Nanobody substitutions against a bacterial addiction module antitoxin

The target is a bacterial addiction module antitoxin, or possibly one domain of it: MRELIWTHRALKRLDDIADFIARDNPVRAQTFVTELRNKLEVLRTQPLGRSGRVFGTKELVLHPNYLAVYRIKGDQVQVLTILHTAQNK

The starting binder is a nanobody, numbered sequentially along its chain rather than by an antibody scheme: QVQLVESGGGLVQPGGSLRLSCAASGFTFIDAIMYWVRQAPGKGPEWLSHMTGRDGSTKYTDSVKGRFTISRDNAKNTLYLQMNSLKPDDTAVYYCVADLLTPDDDEYWGQGTQVTVSS

Structure prediction before any mutation:
Amino acid sequence: MRELIWTHRALKRLDDIADFIARDNPVRAQTFVTELRNKLEVLRTQPLGRSGRVFGTKELVLHPNYLAVYRIKGDQVQVLTILHTAQNK
Amino acid sequence: QVQLVESGGGLVQPGGSLRLSCAASGFTFIDAIMYWVRQAPGKGPEWLSHMTGRDGSTKYTDSVKGRFTISRDNAKNTLYLQMNSLKPDDTAVYYCVADLLTPDDDEYWGQGTQVTVSS
């Protein structure tokens, strides 16, 4: 089972998502972020998702609006960021 | 301009203790994964222990678990390795390594400090 590492960038993105939702629904903001974090726990055992846009990364859709960019490095899964899926960049 | 400077190595008798320090600069210390790695003569590097991110989670390889303790002082940007119950097999150059967790997958190594365990 791999160690799940949250980068500062990924944690900041979660905070931003929570802040955005909390403007209209503070209770949902907390539960939603928890759901996103829980979906990434599977990566400790299964490298789900597709090859990412950046070499050496993978992308896992967490929600219709959000995906995680992560990298496997040795016994670590490193969550590099969370992106909004409508960001066409 | 990332700098990692190890210190605290030296000659010690079997069963003894040493505390290694690694002074870090040029990056956001608490956002990196910090490692202790050692390399004995004629052997490949052995990744001993690391401390992760803001939560400070730690991991150890089996050969040092229970004898070595990784810790840090975030105010001083300094990583430590407390080494107890030292054995001759612990003789090596000990390196501090930082993974900055950037998309470029950059790792930075210090110059190392020699630890010699000998009767």

All structures and outcomes here come from computation, and none has been measured by experiment.

Mutant 1 is D99G+E107Q, in the binder's CDR3. Asp99 and Glu107 both form salt bridges with target Lys73, and Asp99 also hydrogen-bonds to target Gln78. The mutant's predicted grip on the target loosens, so the starting design remains the current lead. No reliable binding mode emerges. Removing both negative charges probably leaves Lys73 poorly compensated, though the substitutions cannot be judged separately.

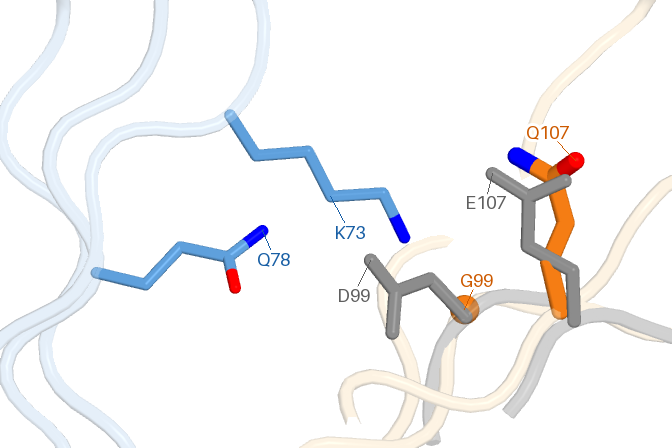
D99G+E107Q, laid onto the earlier design's pose, near target Lys73 and Gln78, with old side chains gray, new ones orange and target residues blue. Each close-up shows one of several predicted models, with close polar atoms joined by dashes; only those that persist from model to model count as bonds in the text.

Mutant 2 is T102A+D105L, also in CDR3. Thr102 makes a backbone hydrogen bond with target Arg71, while Asp105 lies against Arg71 and pairs with target Lys73. Swap in these two and the nanobody is expected to end up a weaker binder. Its placement becomes uncertain. Leucine may be a poor neighbor for these basic residues, or alanine may alter the loop's shape.

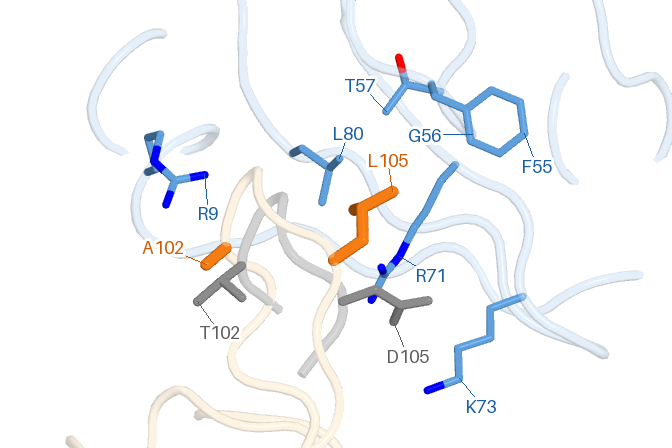
T102A+D105L with nearby target residues, including Arg9, Arg71 and Lys73.

Mutant 3 is D31P+L101I. Asp31 in CDR1 rests against target His8, on a helix, and Leu101 in CDR3 touches target Thr7 and Gln78. Should this pair be adopted, the target is predicted to be held more weakly. The nanobody finds no dependable pose. Proline restricts the backbone and isoleucine branches closer to it than leucine does, so either could disturb its loop.

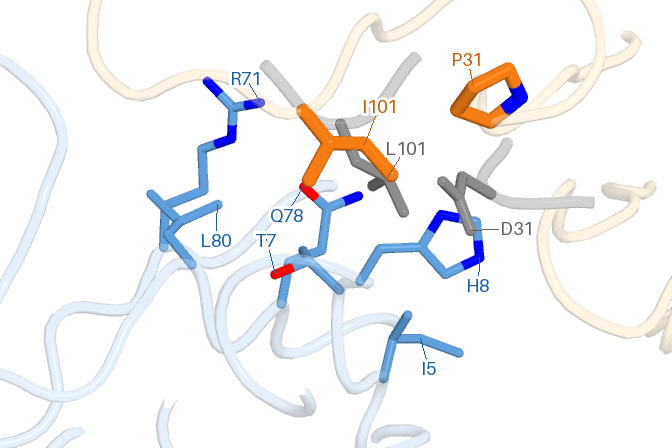
D31P+L101I with target residues including Thr7, His8 and Gln78.

Mutant 4 is L101G alone, removing the side chain that meets target Thr7 and Gln78. With this substitution, the modelled complex forms less readily. No trustworthy arrangement is found. The leucine probably fills space against the target, while glycine would leave a gap and make CDR3 more flexible.

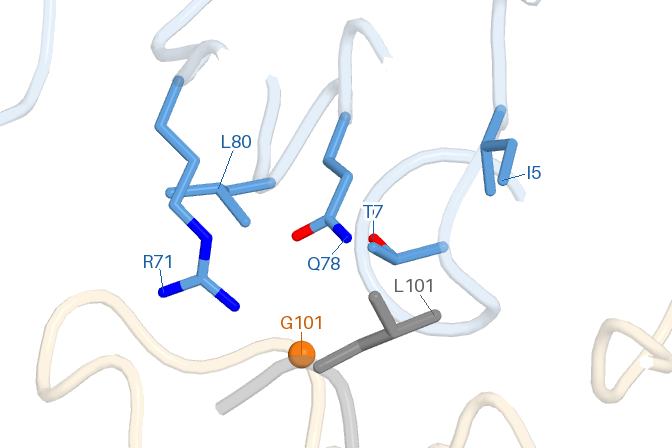
L101G with target Ile5, Thr7, Arg71, Gln78 and Leu80.

Mutant 5 is Y35F, in CDR1, where Tyr35 hydrogen-bonds to Gln76 on a target strand. The computed grip slackens, and the binder's position is no longer well defined. Phenylalanine keeps the ring but lacks the hydroxyl, so one possibility is that a large ring sits poorly here without a polar tip to offer the glutamine.

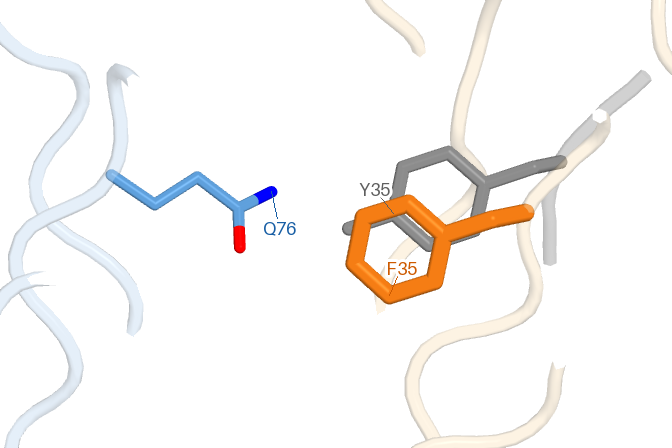
Y35F beside target Gln76.

Mutant 6 is D31M+T102Q, changing the residue against target His8 and the one with a backbone hydrogen bond to target Arg71. These replacements give a weaker binder in the prediction. There is no convincing pose from which to read new contacts. Both side chains are longer than the originals, but the cause is unresolved.

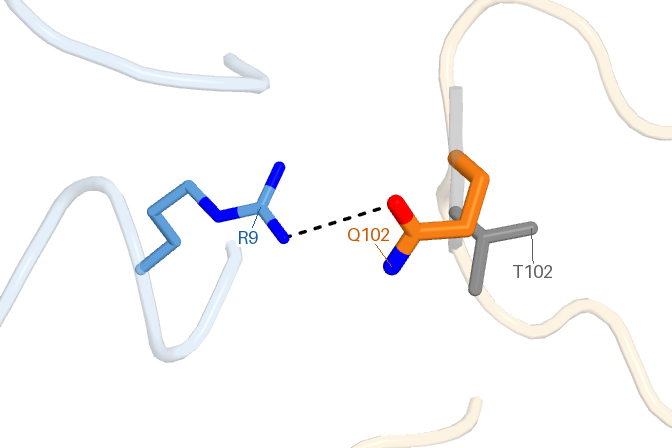
The T102Q substitution of this mutant, near target Arg9.

Mutant 7 is D31Y+D99L. Asp31 contacts target His8, and Asp99 engages target Lys73 and Gln78. With both substitutions in place, the target is expected to be held less tightly. The docking is again uncertain. Leucine can supply neither the salt bridge nor the side-chain hydrogen bond of Asp99, a plausible cause, although the tyrosine may contribute too.

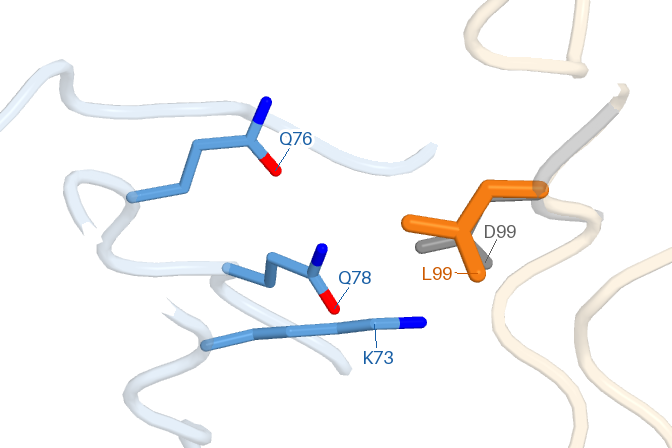
The D99L substitution, laid onto the earlier design's pose, near target Lys73, Gln76 and Gln78.

Mutant 8 is P103Y, in CDR3, where Pro103 leans on target Arg9. Upon this change, the complex is predicted to form more readily, and the mutant becomes the current lead. Tyr103 contacts target Val54, in a loop, and Leu80, on a strand. The gain probably comes from covering a hydrophobic patch that proline does not reach.

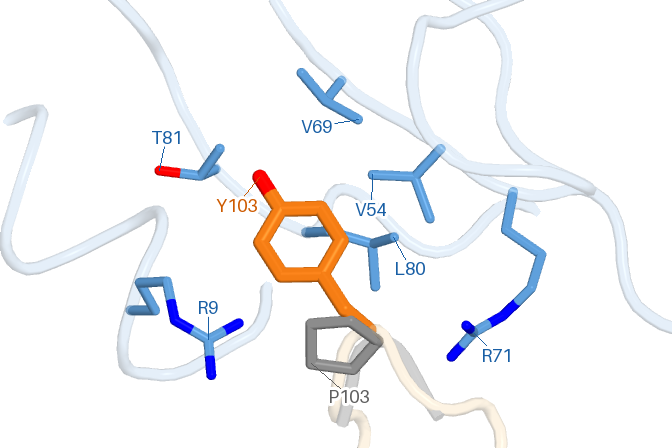
P103Y with target residues including Arg9, Val54 and Leu80.

Mutant 9 is Y35F, now on the lead carrying Tyr103, in which Tyr35 still hydrogen-bonds to target Gln76. The predicted grip loosens, and no clear binding mode survives. Phenylalanine thus fares poorly in both backgrounds, and the new hydrophobic contact in CDR3 does not appear to make up for it.

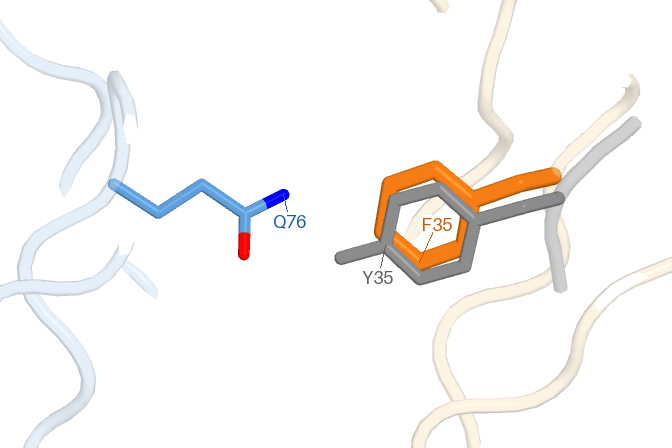
Y35F in the Tyr103 background, beside target Gln76.

Mutant 10 is Y103I+D105E. Tyr103 covers target Val54 and Leu80, and Asp105 now lies against and forms salt bridges with both target Arg71 and Lys73. Swap in this pair and the result is computed to be a weaker binder. Its pose cannot be established. Isoleucine stays hydrophobic and glutamate stays acidic, which suggests that shape or reach matters at one position or both.

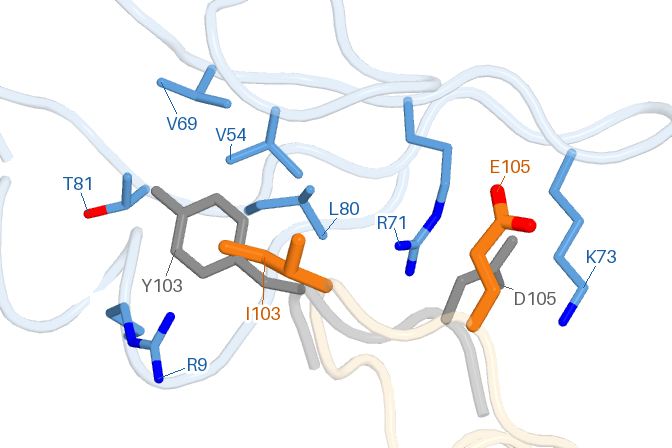
Y103I+D105E with target residues including Val54, Arg71, Lys73 and Leu80.

Mutant 11 is Y103E+D105E, replacing the same tyrosine on the hydrophobic patch and the same aspartate between target Arg71 and Lys73. Should these be adopted, the predicted hold on the target is far weaker. No credible pose remains. Only position 103 differs from mutant 10, so the steeper loss probably reflects the cost of putting a charge against target Val54 and Leu80.

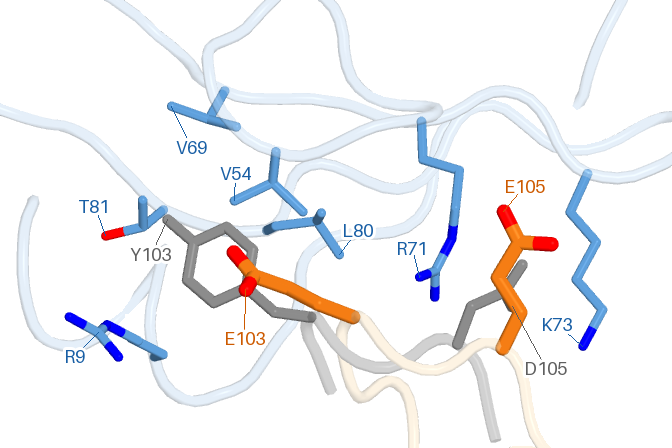
Y103E+D105E with target residues including Val54, Arg71, Lys73 and Leu80.

Mutant 12 is R54I+E107D. The binder's Arg54, in CDR2, only grazes target His8 in the current lead, and Glu107 touches and pairs with target Lys73. After these substitutions the modelled complex forms more readily, making this the current lead. Ile54 nestles against target Thr7, His8 and Leu11, and Asp107 keeps the salt bridge, although binder Thr52 loses its packing with target Ile5. A compact nonpolar residue plausibly suits the helix better than arginine, but the gain belongs to the pair.

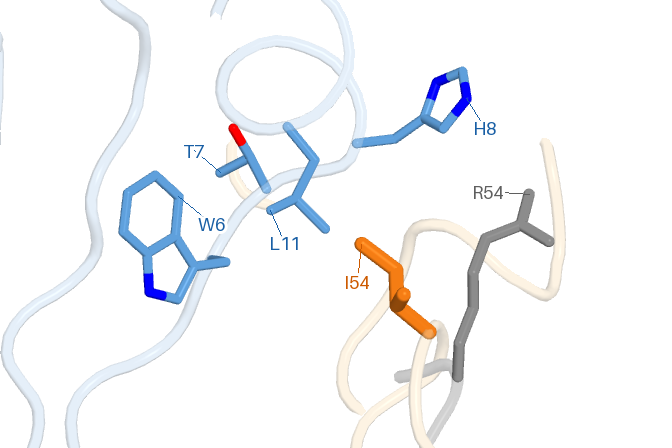
The R54I substitution with target Trp6, Thr7, His8 and Leu11.

Mutant 13 is D31E+T52V. Asp31 sits against target His8, while Thr52 in CDR2 makes only glancing contact with target Glu3 and Ile5. The predicted grip tightens greatly, and both substitutions enter the current lead. Glu31 keeps the His8 contact, and Val52 settles against Ile5. Valine is shaped like threonine with a methyl in place of the hydroxyl, which should suit a nonpolar partner, though neither substitution is tested alone.

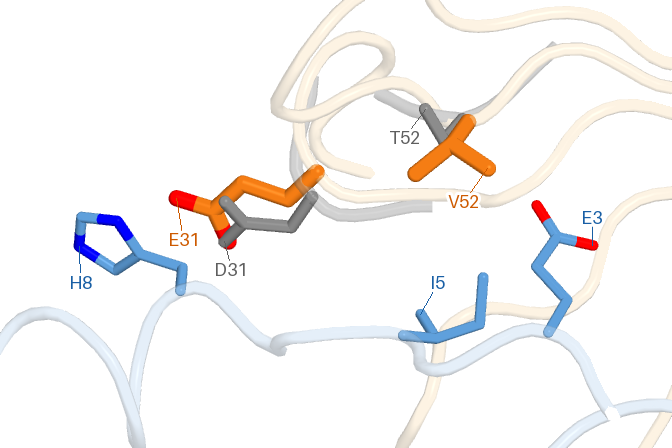
D31E+T52V with target Glu3, Ile5 and His8.

Mutant 14 is Y35L+D105S. Tyr35 hydrogen-bonds to target Gln76, and Asp105 bridges target Arg71 and Lys73. Swap these in and the nanobody is expected to bind much like the current lead, which is retained. Leu35 has no persistent target contact. Ser105 touches Arg71 and makes a backbone hydrogen bond with Lys73, and binder Tyr103 gains one with Arg71. These may offset the losses. Neither the Gln76 bond nor the charge at 105 is indispensable here, so the lost bond alone may not explain Y35F.

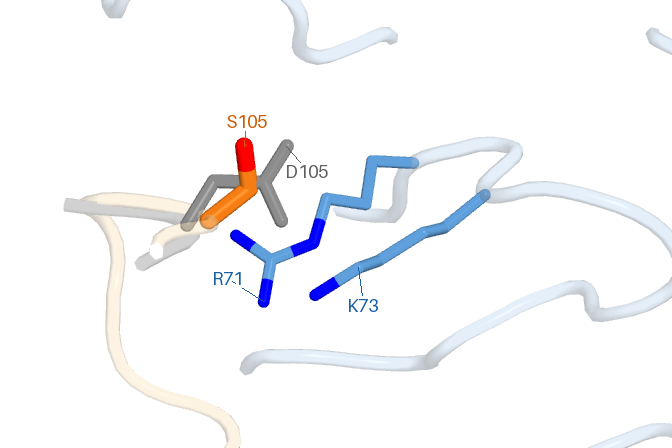
The D105S substitution with target Arg71 and Lys73.

Mutant 15 is I54F+D105W. In the current lead, binder Ile54 contacts target His8, and Asp105 pairs with target Arg71 and Lys73. Should both aromatics be adopted, the target is predicted to be held much more weakly. Yet Phe54 touches target Thr7, His8 and Leu11, and Trp105 meets target Gly56, Arg71 and Lys73, with a backbone hydrogen bond to the lysine. Arg71 also gains a salt bridge with binder Asp99 and a backbone hydrogen bond with binder Asp104. These contacts do not explain the loss, although strain from the added bulk is possible.

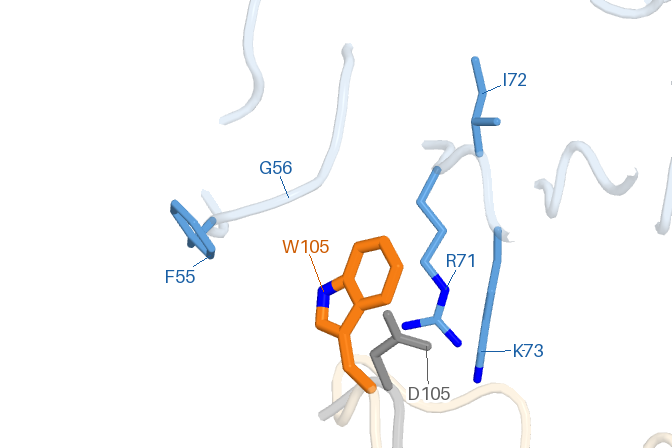
The D105W substitution with target residues including Gly56, Arg71 and Lys73.

Mutant 16 is D107F, replacing an aspartate that forms a salt bridge with target Lys73. With this change, the computed complex forms about as readily, and the lead keeps Asp107. Phe107 lies against the lysine. Packing may compensate for the lost charge pair, particularly with binder Asp99 and Asp105 still available to Lys73.

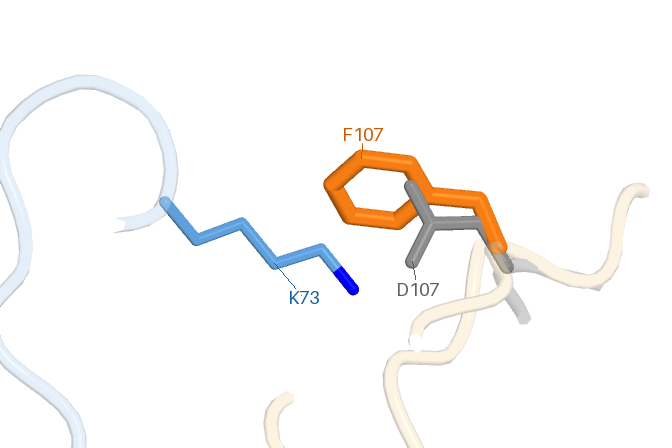
D107F beside target Lys73.

Mutant 17 is Y103R. In the current lead, Tyr103 spreads over target Val54, Thr57, Val69 and Leu80. The mutant's modelled grip loosens. Arg103 comes close to the like charge of target Arg9, so repulsion probably adds to the cost of giving up the tyrosine's packing.

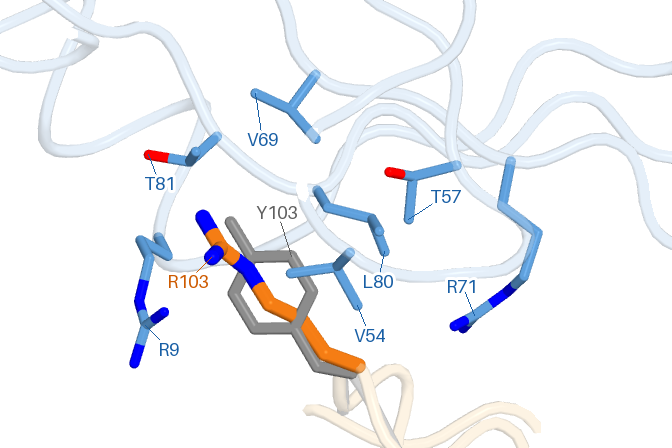
Y103R with target residues including Arg9, Val54, Thr57, Val69 and Leu80.

Mutant 18 is Y103L, another replacement for the ring over target Val54, Thr57, Val69 and Leu80. Swap in leucine and predicted binding stays about level with the current lead, which keeps its tyrosine. Leu103 holds on to Val54 and Leu80, suggesting that covering them matters more than being aromatic. The loss in mutant 10 may therefore stem from isoleucine's branching or from the accompanying D105E.

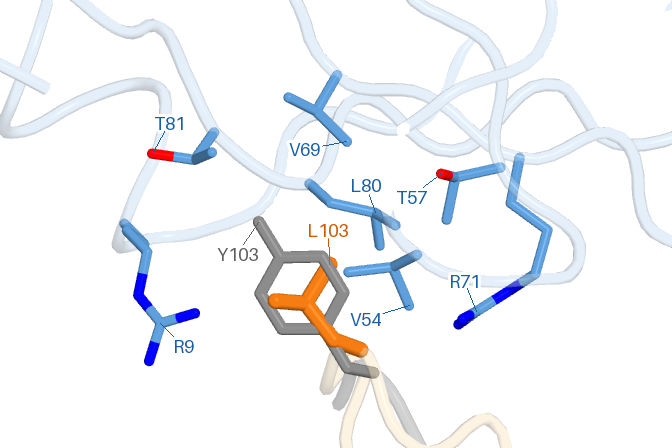
Y103L with target residues including Val54, Thr57, Val69 and Leu80.

Mutant 19 is I33R, in CDR1, where Ile33 rests on target Ile5. Should arginine be adopted, the target is expected to be held far more weakly, so the current lead stands. The nanobody has no reliable placement. A long, charged side chain probably disrupts the nonpolar cluster that binder Ile33, Val52 and Leu101 form around Ile5.

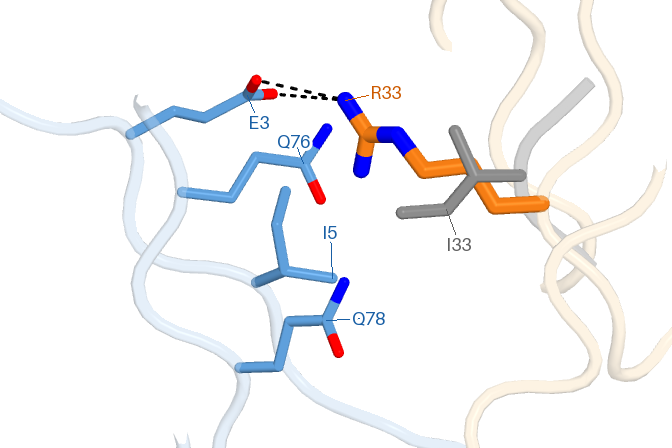
I33R with target Glu3, Ile5, Gln76 and Gln78.

The best design overall is mutant 13, which carries D31E+T52V+R54I+P103Y+E107D and is predicted to bind far better than the start, with a confidently modelled interface: QVQLVESGGGLVQPGGSLRLSCAASGFTFIEAIMYWVRQAPGKGPEWLSHMVGIDGSTKYTDSVKGRFTISRDNAKNTLYLQMNSLKPDDTAVYYCVADLLTYDDDDYWGQGTQVTVSS

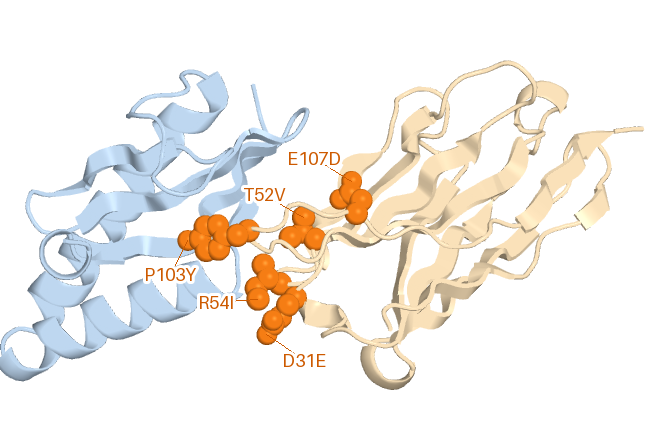
The whole final complex, with the target pale blue, the binder pale orange and the side chains that differ from the start as orange spheres.

The predictions favor nonpolar cover for two parts of this target. Around target Ile5 they favor binder Ile33, Val52 and Leu101, with arginine at 33 and glycine at 101 to be avoided. Over target Val54 and Leu80 they favor tyrosine or leucine at binder position 103, and disfavor a charge of either sign. Beside target His8, the best design has Glu31 and Ile54, each introduced as half of a pair.

Near target Arg71 and Lys73, the predictions favor an acidic CDR3 with some latitude. Asp99, which also bonds to target Gln78, is worth keeping, as is Thr102 with its backbone bond to Arg71, since every mutant replacing either is predicted to bind less well, though always alongside another change. Position 107 accepts phenylalanine, and 105 accepts serine in company with Y35L. Binder His50 and Lys59 contact target Glu3 but remain untested. Tyr35 supplies a hydrogen bond to target Gln76, and phenylalanine is disfavored there. The predictions also argue against large aromatics at 54 and 105 together, despite the extra contacts they make.